Fitting a nanobody to a bee THAP4 domain

A protein surface that mixes oily and polar groups poses an awkward chemical problem. Covering the oily parts pays, but each polar group buried along the way gives up its water and needs a new partner. The site considered here, on THAP domain-containing protein 4 from bees (Anthophila), is such a mixture, with aromatic and aliphatic side chains on its strands and threonines and serines in the neighbouring loops.

The target sequence, which may be one domain of the protein: MKKLTMHEAIKPLAWLKGIWKTRENCPGNGKFPTITPFEYHEEMNWYSIGQPILNYVAKSWDAETKKPLHYEMGFLKIIPDTNKIHLLLSHNFGVTTIEEGTFEDKIIKLRSTNITRPTKGASSHKVIKIQREFKLIENCLQHKLYMATENTPELHEHLCAVYIRKDDA

The starting nanobody: DVQLQESGGGLVQAGGSLRLSCAASGSIDSALEVGWWRQAPGKEREFVARILSSGTKELADSVKGRFTISIDSAENTLALQMNRLKPEDTAVYYCFAFLYFEYWGQGTQVTVSS

The predicted pose of the binder on its target:
Amino acid sequence: MKKLTMHEAIKPLAWLKGIWKTRENCPGNGKFPTITPFEYHEEMNWYSIGQPILNYVAKSWDAETKKPLHYEMGFLKIIPDTNKIHLLLSHNFGVTTIEEGTFEDKIIKLRSTNITRPTKGASSHKVIKIQREFKLIENCLQHKLYMATENTPELHEHLCAVYIRKDDA
Amino acid sequence: DVQLQESGGGLVQAGGSLRLSCAASGSIDSALEVGWWRQAPGKEREFVARILSSGTKELADSVKGRFTISIDSAENTLALQMNRLKPEDTAVYYCFAFLYFEYWGQGTQVTVSS
């Protein structure tokens, strides 16, 4: 079952389907008020198995050191007969998120409506808000992510990268 | 989730030394950045020292030459060696890690008397 037909309900987002990777000479940029700016590479895979969803897996690594940074995975769905979308994710740092938003043309905008972590409360600060945008521009995918935390409560741009599609991946 | 716990604070005379330690429940080798910040009474929290994912170490100008930051990967701990302490170093010192989100310890008090 290597090639499954994309479900009709998710076809408005067919442009997102595929494996996307930052180019070697054009890494993504990360920043936040409490850290030194950094560069990263990321590979993301948006794929269908015939259900009315897109599956999503993304992994990133430091551009200089190649150390793994972040993994996230989950599901994107369109609310029937609307342009509204839900993105449900698990993150390898033990956080789950529900992000809700819309798509128009080849732009997806999402904001967190739930951020959940295990009930262990030893950490003093946690993420309180995520917003992101996926935008297709001339066959390149752009992803921007904004974040706020309890200690840094104003929303700040955290991640920005541009990806190219890989065939047959 | 990452938990951070500081130790090693206390009262010391000017010119003395202290070593702060921060135990982490998750691997700090995976962090984009680990470090120490401090907050004096009535002031905003300020940067003290950090180690980047590359291994590069950065210290605030006010502590260069006096403080040293290190990671013990086997013990999964972050340390701050503080030498030639001054009354101006009096503050609550916080351990900090950034993996995907900010993580802060509870803080440990350092008091430097003249």
């Amino acid at each position: 079952m290597k090639k499954l037909t994309m479900h009709e309900a998710i076809k408005p987002l067919a442009w997102l389907k595929g494996i996307w990777k930052t180019r070697e000479n054009c890494p993504g940029n990360g920043k936040f008020p409490t850290i030194t700016p950094f560069e990263y590479h990321e590979e993301m895979n948006w794929y269908s198995i015939g259900q009315p969803i897109l599956n999503y897996v993304a992994k990133s690594w430091d551009a200089e050191t190649k150390k793994p940074l972040h993994y996230e995975m989950g599901f994107l769905k369109i609310i029937p007969d609307t342009n509204k979308i839900h993105l449900l994710l698990s993150h390898n740092f033990g956080v789950t998120t529900i992000e809700e938003g819309t798509f128009e043309d080849k732009i997806i905008k999402l904001r967190s409506t739930n951020i959940t972590r295990p009930t262990k409360g030893a950490s003093s600060h946690k993420v309180i808000k995520i917003q992101r945008e996926f935008k297709l521009i001339e066959n390149c995918l752009q992803h921007k992510l904004y974040m706020a935390t309890e200690n840094t409560p104003e929303l700040h741009e955290h991640l920005c990268a541009v990806y190219i599609r890989k065939d047959d991946a | 989730d990452v938990q951070l716990q500081e130790s090693g604070g206390g009262l010391v005379q000017a010119g003395g030394s202290l070593r702060l330690s921060c135990a982490a429940s998750g691997s700090i080798d995976s962090a984009l950045e680990v470090g120490w910040w401090r907050q004096a009474p009535g002031k905003e929290r300020e940067f003290v020292a950090r180690i980047l994912s590359s291994g590069t170490k950065e210290l605030a100008d006010s502590v260069k030459g006096r403080f040293t930051i290190s990671i013990d990967s086997a013990e999964n701990t972050l340390a701050l060696q503080m030498n030639r302490l001054k009354p101006e170093d009096t503050a609550v010192y916080y351990c900090f890690a950034f993996l995907y989100f900010e993580y802060w310890g509870q803080g440990t008090q350092v008091t430097v008397s003249s």

All structures and outcomes here come from computation, and none from experiment. Residues are numbered sequentially along each chain, without an antibody numbering scheme. Each mutant is built on the running best, initially the starting nanobody, and compared with it.

What does R50F do? The binder's Arg50, in CDR2, hydrogen-bonds to the target's Thr36. Prediction: the modelled interface deteriorates sharply, and the mutant has no reliable placement on the target. Phenylalanine cannot supply that hydrogen bond, which may be the reason.

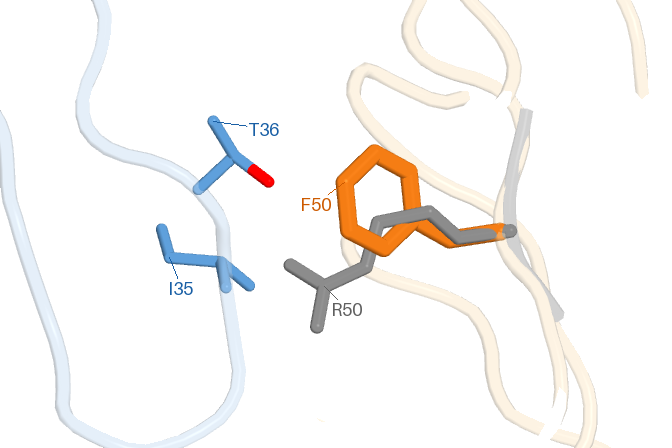
R50F laid onto the earlier pose near target Ile35 and Thr36, with the old side chain gray, the new one orange and target residues blue. Each close-up shows one of several predicted models, with close polar atoms joined by dashes; a bond that most other predictions lack is treated as absent in the text.

How does E102D fare? The binder's Glu102, in CDR3, lies against the target's Phe32 and hydrogen-bonds to its Thr34, Thr149 and Thr152. Prediction: the mutant is expected to bind far worse, with no dependable pose. Aspartate keeps the charge but is one carbon shorter, so reach probably matters among these threonines.

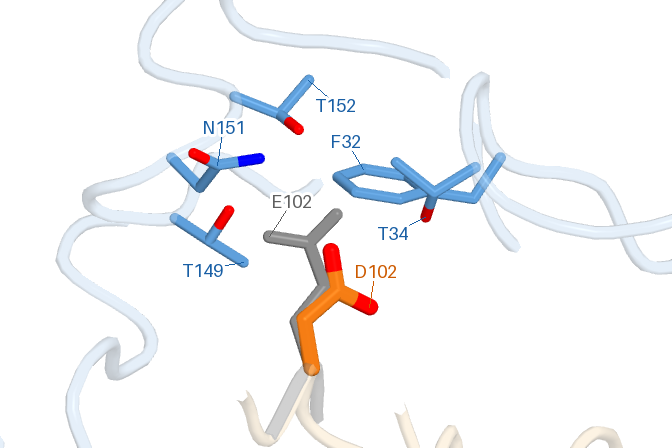
E102D overlaid on the earlier pose, with target Phe32, Thr34, Thr149 and Thr152.

What about F98L? The binder's Phe98, also in CDR3, rests against the target's Phe32, Ile35, Met147 and His158. Prediction: it underperforms badly in silico, and its docking is uncertain. Leucine is still hydrophobic, but this patch seems to need the breadth of an aromatic ring.

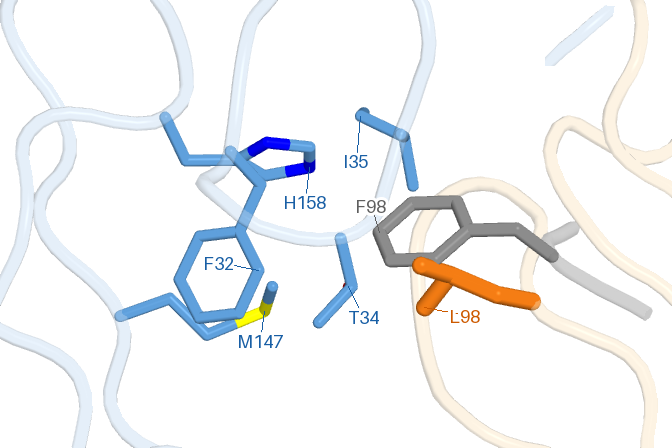
F98L among target Phe32, Ile35, Met147 and His158.

Can L32Y and F96L work together? The binder's Leu32, in CDR1, touches the target's Phe38 and Leu69, while Phe96, in CDR3, covers the target's Thr34 and Ile35. Prediction: the pair is expected to reduce affinity, and no convincing pose emerges. Tyrosine could crowd its site or leucine could underfill the other, but the effects cannot be separated.

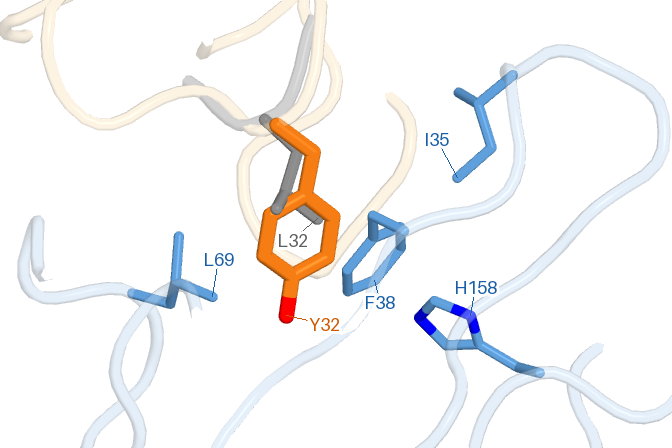
L32Y near target Ile35, Phe38, Leu69 and His158.

What happens with E102L? This puts a hydrocarbon in place of the glutamate that bonds to the target's threonines. Prediction: modelled binding is much weaker, without a settled orientation. Leucine has nothing to offer their hydroxyls, which suggests that packing alone is insufficient here.

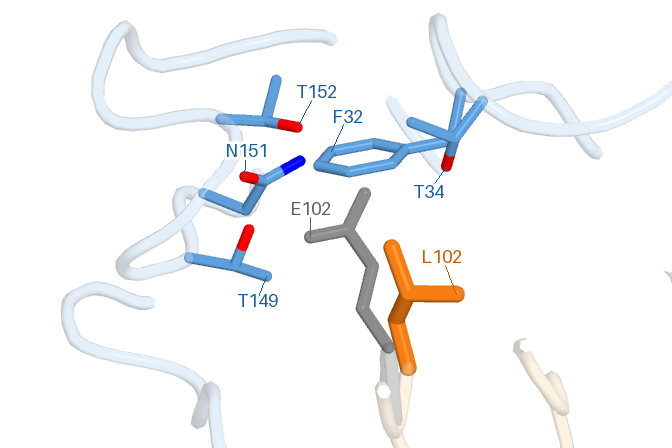
E102L superimposed on the earlier pose, beside target Thr34, Thr149 and Thr152.

How do L32K and E102H compare? Lysine replaces the leucine on the target's Phe38 and Leu69, and histidine replaces the threonine-binding glutamate. Prediction: the mutant falls far behind in silico and cannot be placed with confidence. A charge may suit the oily patch poorly, and imidazole is shaped quite differently from a carboxylate. Either could be responsible.

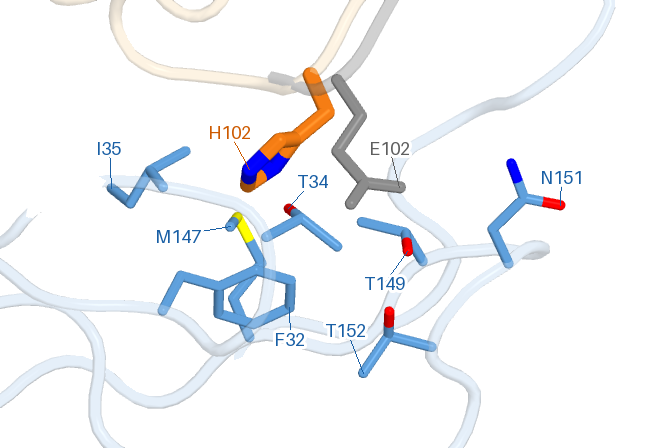
E102H with target Phe32, Thr34, Thr149 and Thr152.

What of D29E with E102N? The binder's Asp29, in CDR1, only grazes the target's Lys67, whereas Glu102 sits among the threonines. Prediction: a large drop in affinity is expected, and the pose is unresolved. Asparagine is short like aspartate and also uncharged, making it the likelier cause, though it is not tested alone.

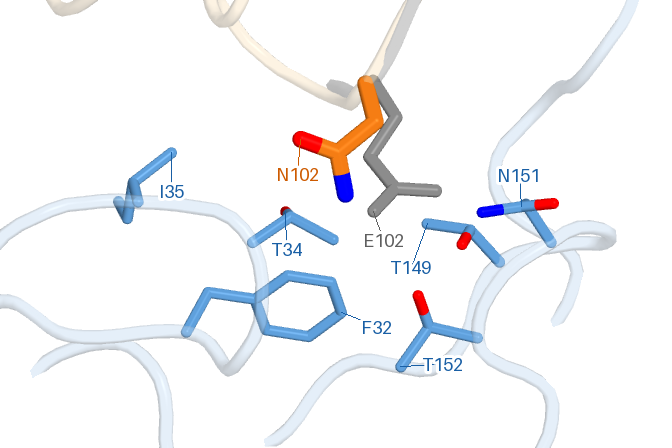
E102N laid onto the earlier pose, near target Thr34, Thr149 and Thr152.

What do the aromatic replacements E58Y and E102F bring? The binder's Glu58, in CDR2, just brushes the target's Thr36, and Glu102 has the target's Phe32 beside its threonine partners. Prediction: the modelled interface deteriorates severely, leaving no trustworthy pose. A phenyl ring would forfeit the threonine hydrogen bonds, as leucine does, although Tyr58 may share the blame.

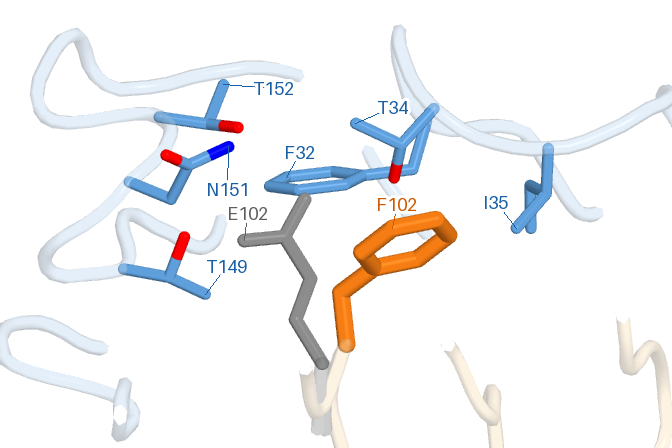
E102F overlaid on the earlier pose, with target Phe32, Thr34, Thr149 and Thr152.

How does F98L behave alongside L99M? The binder's Phe98 sits on the patch around the target's Ile35 and His158, and Leu99 leans on the target's Phe93. Prediction: the mutant is predicted to bind far worse, with no clear docking. F98L does that by itself, so all we learn about methionine is that it offers no rescue.

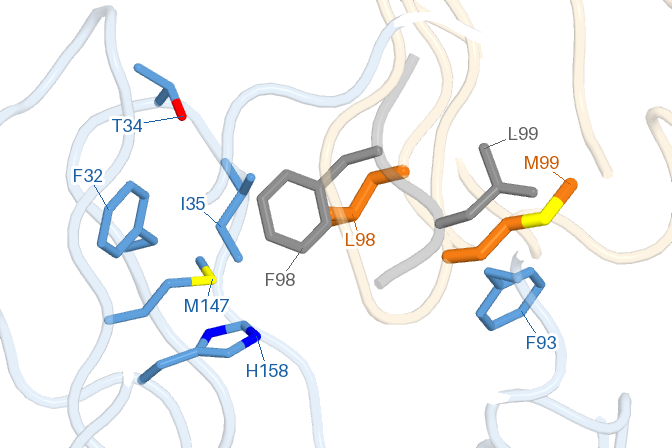
F98L and L99M with target Ile35, Phe93, Met147 and His158.

What follows from S30E and E33Q in CDR1? The binder's Ser30 hardly reaches the target's Pro68, while Glu33 touches the target's Ile35 and hydrogen-bonds to the backbone of Thr36. Prediction: the modelled interface improves, and this mutant becomes the running best. Glu30 makes no lasting contact. Gln33 keeps the old interactions and adds packing against Thr36. Nearby, the binder's Arg50 now touches Ile35, and Glu58 hydrogen-bonds to Thr36. A neutral amide may be easier to bury than a carboxylate, but neither replacement is isolated.

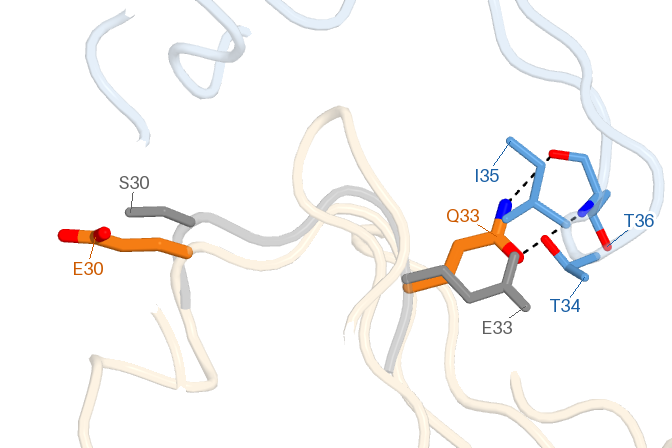
E33Q and S30E, with target Thr34, Ile35 and Thr36.

Does Y100E make a difference? In the running best, Tyr100 of CDR3 lies against the target's Phe93. Prediction: expected affinity is essentially unchanged, and the replacement is not kept. Glutamate also touches Phe93, perhaps through its methylene groups, so a ring seems dispensable in this setting.

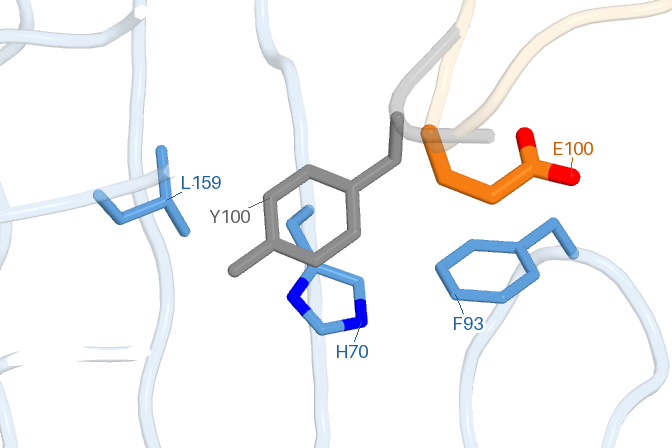
Y100E near target His70, Phe93 and Leu159.

Where does F98Y lead? It adds a hydroxyl to the ring that contacts the target's Phe32, Ile35, Met147 and His158. Prediction: the mutant outperforms the running best in silico and takes its place. Tyr98 hydrogen-bonds to His158 and packs against it, Ile35 and Phe38, giving up Phe32 and Met147. The binder's Leu99 also reaches the target's Leu69. Unlike leucine, tyrosine preserves the ring, and the added polar partner for the histidine plausibly explains the gain.

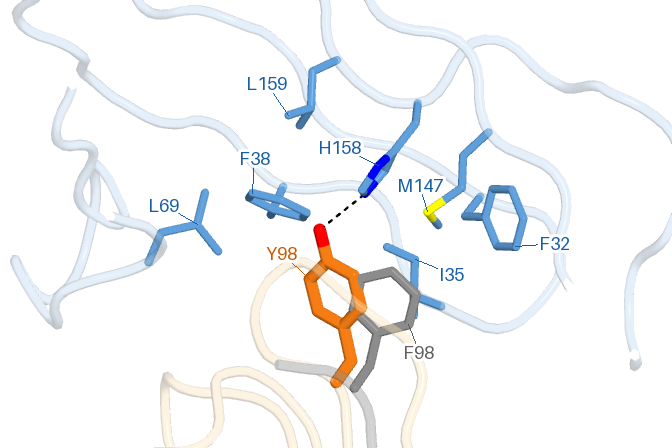
F98Y among target Phe32, Ile35, Phe38, Met147 and His158.

What is the effect of L99Q? The binder's Leu99 now touches the target's Leu69 and Phe93. Prediction: the replacement is expected to enhance affinity and is carried forward. Gln99 stays against Phe93 while hydrogen-bonding to the backbone of the target's Pro68 and Leu69. The binder's Tyr98 picks up Leu69, and its Asp1 and Tyr103 engage the target's Ser123. Glutamine probably helps by satisfying backbone groups that leucine could only cover.

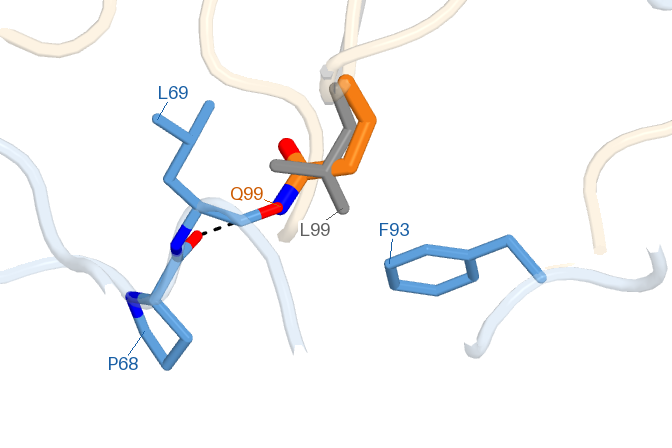
L99Q beside target Pro68, Leu69 and Phe93.

How do Y100Q and Y103V perform? The binder's Tyr100 now rests on the target's Leu69, His70 and Leu159, and Tyr103 on the target's Ser123 and His125. Prediction: this mutant is predicted to bind worse. Gln100 touches His70 and Phe93, Val103 scarcely reaches His125, and Gln99 loses its bond to Leu69. Given the earlier tolerance of Y100E, the smaller residue at 103 is a reasonable suspect, but Tyr100 has changed neighbours since then.

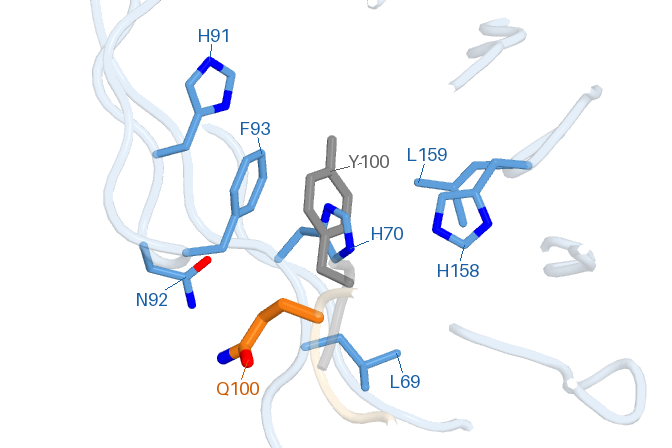
Y100Q with target Leu69, His70, Phe93 and Leu159.

What does T56R contribute? The binder's Thr56, in CDR2, has no persistent contact with the target. Prediction: the modelled interface is about as good as before, so threonine stays. Arg56 forms a salt bridge with the target's Glu64, while the binder's Tyr98 and Phe101 lose contact with the target's Leu69 and His91, respectively. Those losses may offset the bridge, or an ion pair at the edge may simply be worth little in water.

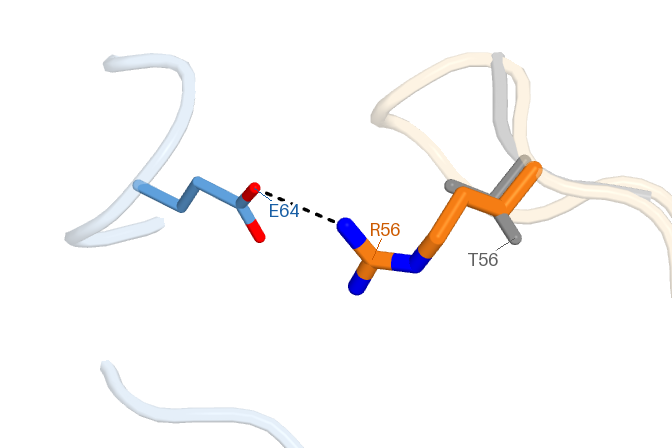
T56R and target Glu64.

What comes of Q99M with Y103H? The binder's Gln99 bonds to the target's backbone at Pro68 and Leu69 and touches Phe93, while Tyr103 lies on the target's Ser123 and His125. Prediction: the pair underperforms in silico. Neither new side chain holds a stable contact, and the binder's Tyr98 slips off the target's Phe38 and Leu69. Methionine cannot reproduce the amide's bonds and histidine is smaller than tyrosine, so both may contribute.

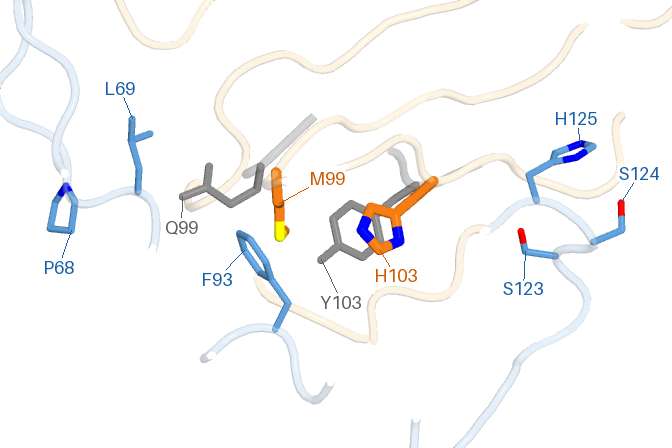
Q99M and Y103H, with target Pro68, Leu69, Phe93, Ser123 and His125.

How is F96P received? The binder's Phe96 covers the target's Thr34 and Ile35. Prediction: the replacement is expected to reduce affinity greatly. Pro96 makes no sustained contact, and the binder's Asp1 shifts from the target's Ser123 toward Phe93 and Arg117. Losing the ring probably uncovers the Ile35 patch, and proline may also distort the base of CDR3.

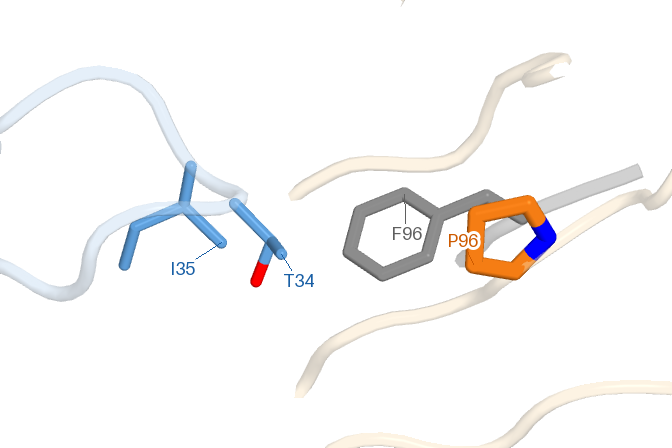
F96P next to target Thr34 and Ile35.

The best design overall carries S30E, E33Q, F98Y and L99Q. It far outperforms the start in silico, and its interface is modelled with confidence.

Its sequence: DVQLQESGGGLVQAGGSLRLSCAASGSIDEALQVGWWRQAPGKEREFVARILSSGTKELADSVKGRFTISIDSAENTLALQMNRLKPEDTAVYYCFAYQYFEYWGQGTQVTVSS

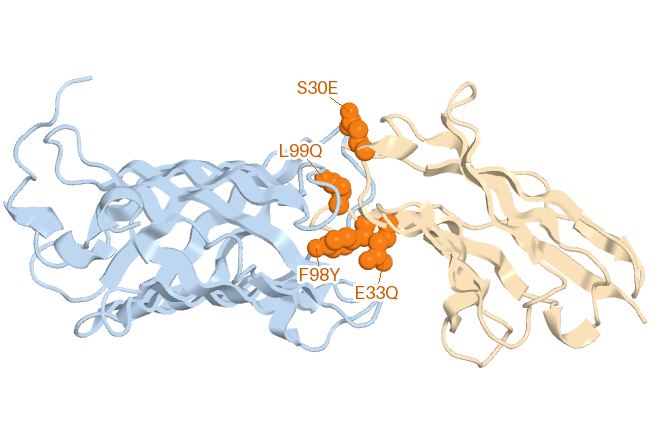
The final complex, with the target pale blue, the binder pale orange and the side chains that differ from the start as orange spheres.

For this target, the predictions favor aromatic packing combined with polar groups that reach specific partners. The binder's CDR3 carries much of the interface: Phe96 over the target's Thr34 and Ile35, Tyr98 with its hydroxyl at the target's His158, Gln99 against the target's backbone at Pro68 and Leu69, and a full-length glutamate at 102 among the target's threonines. Arg50 is favored beside the target's Thr36, as is Gln33, though the latter is only tested together with Glu30. Leu32 and Tyr103 look worth keeping on the weaker evidence of paired replacements, and Phe101 fills a largely hydrophobic patch but is never varied. Positions 56 and 100 appear more forgiving. The changes to avoid are shortening Glu102 or making it hydrophobic, removing the ring at 98, putting proline at 96 and putting phenylalanine at 50.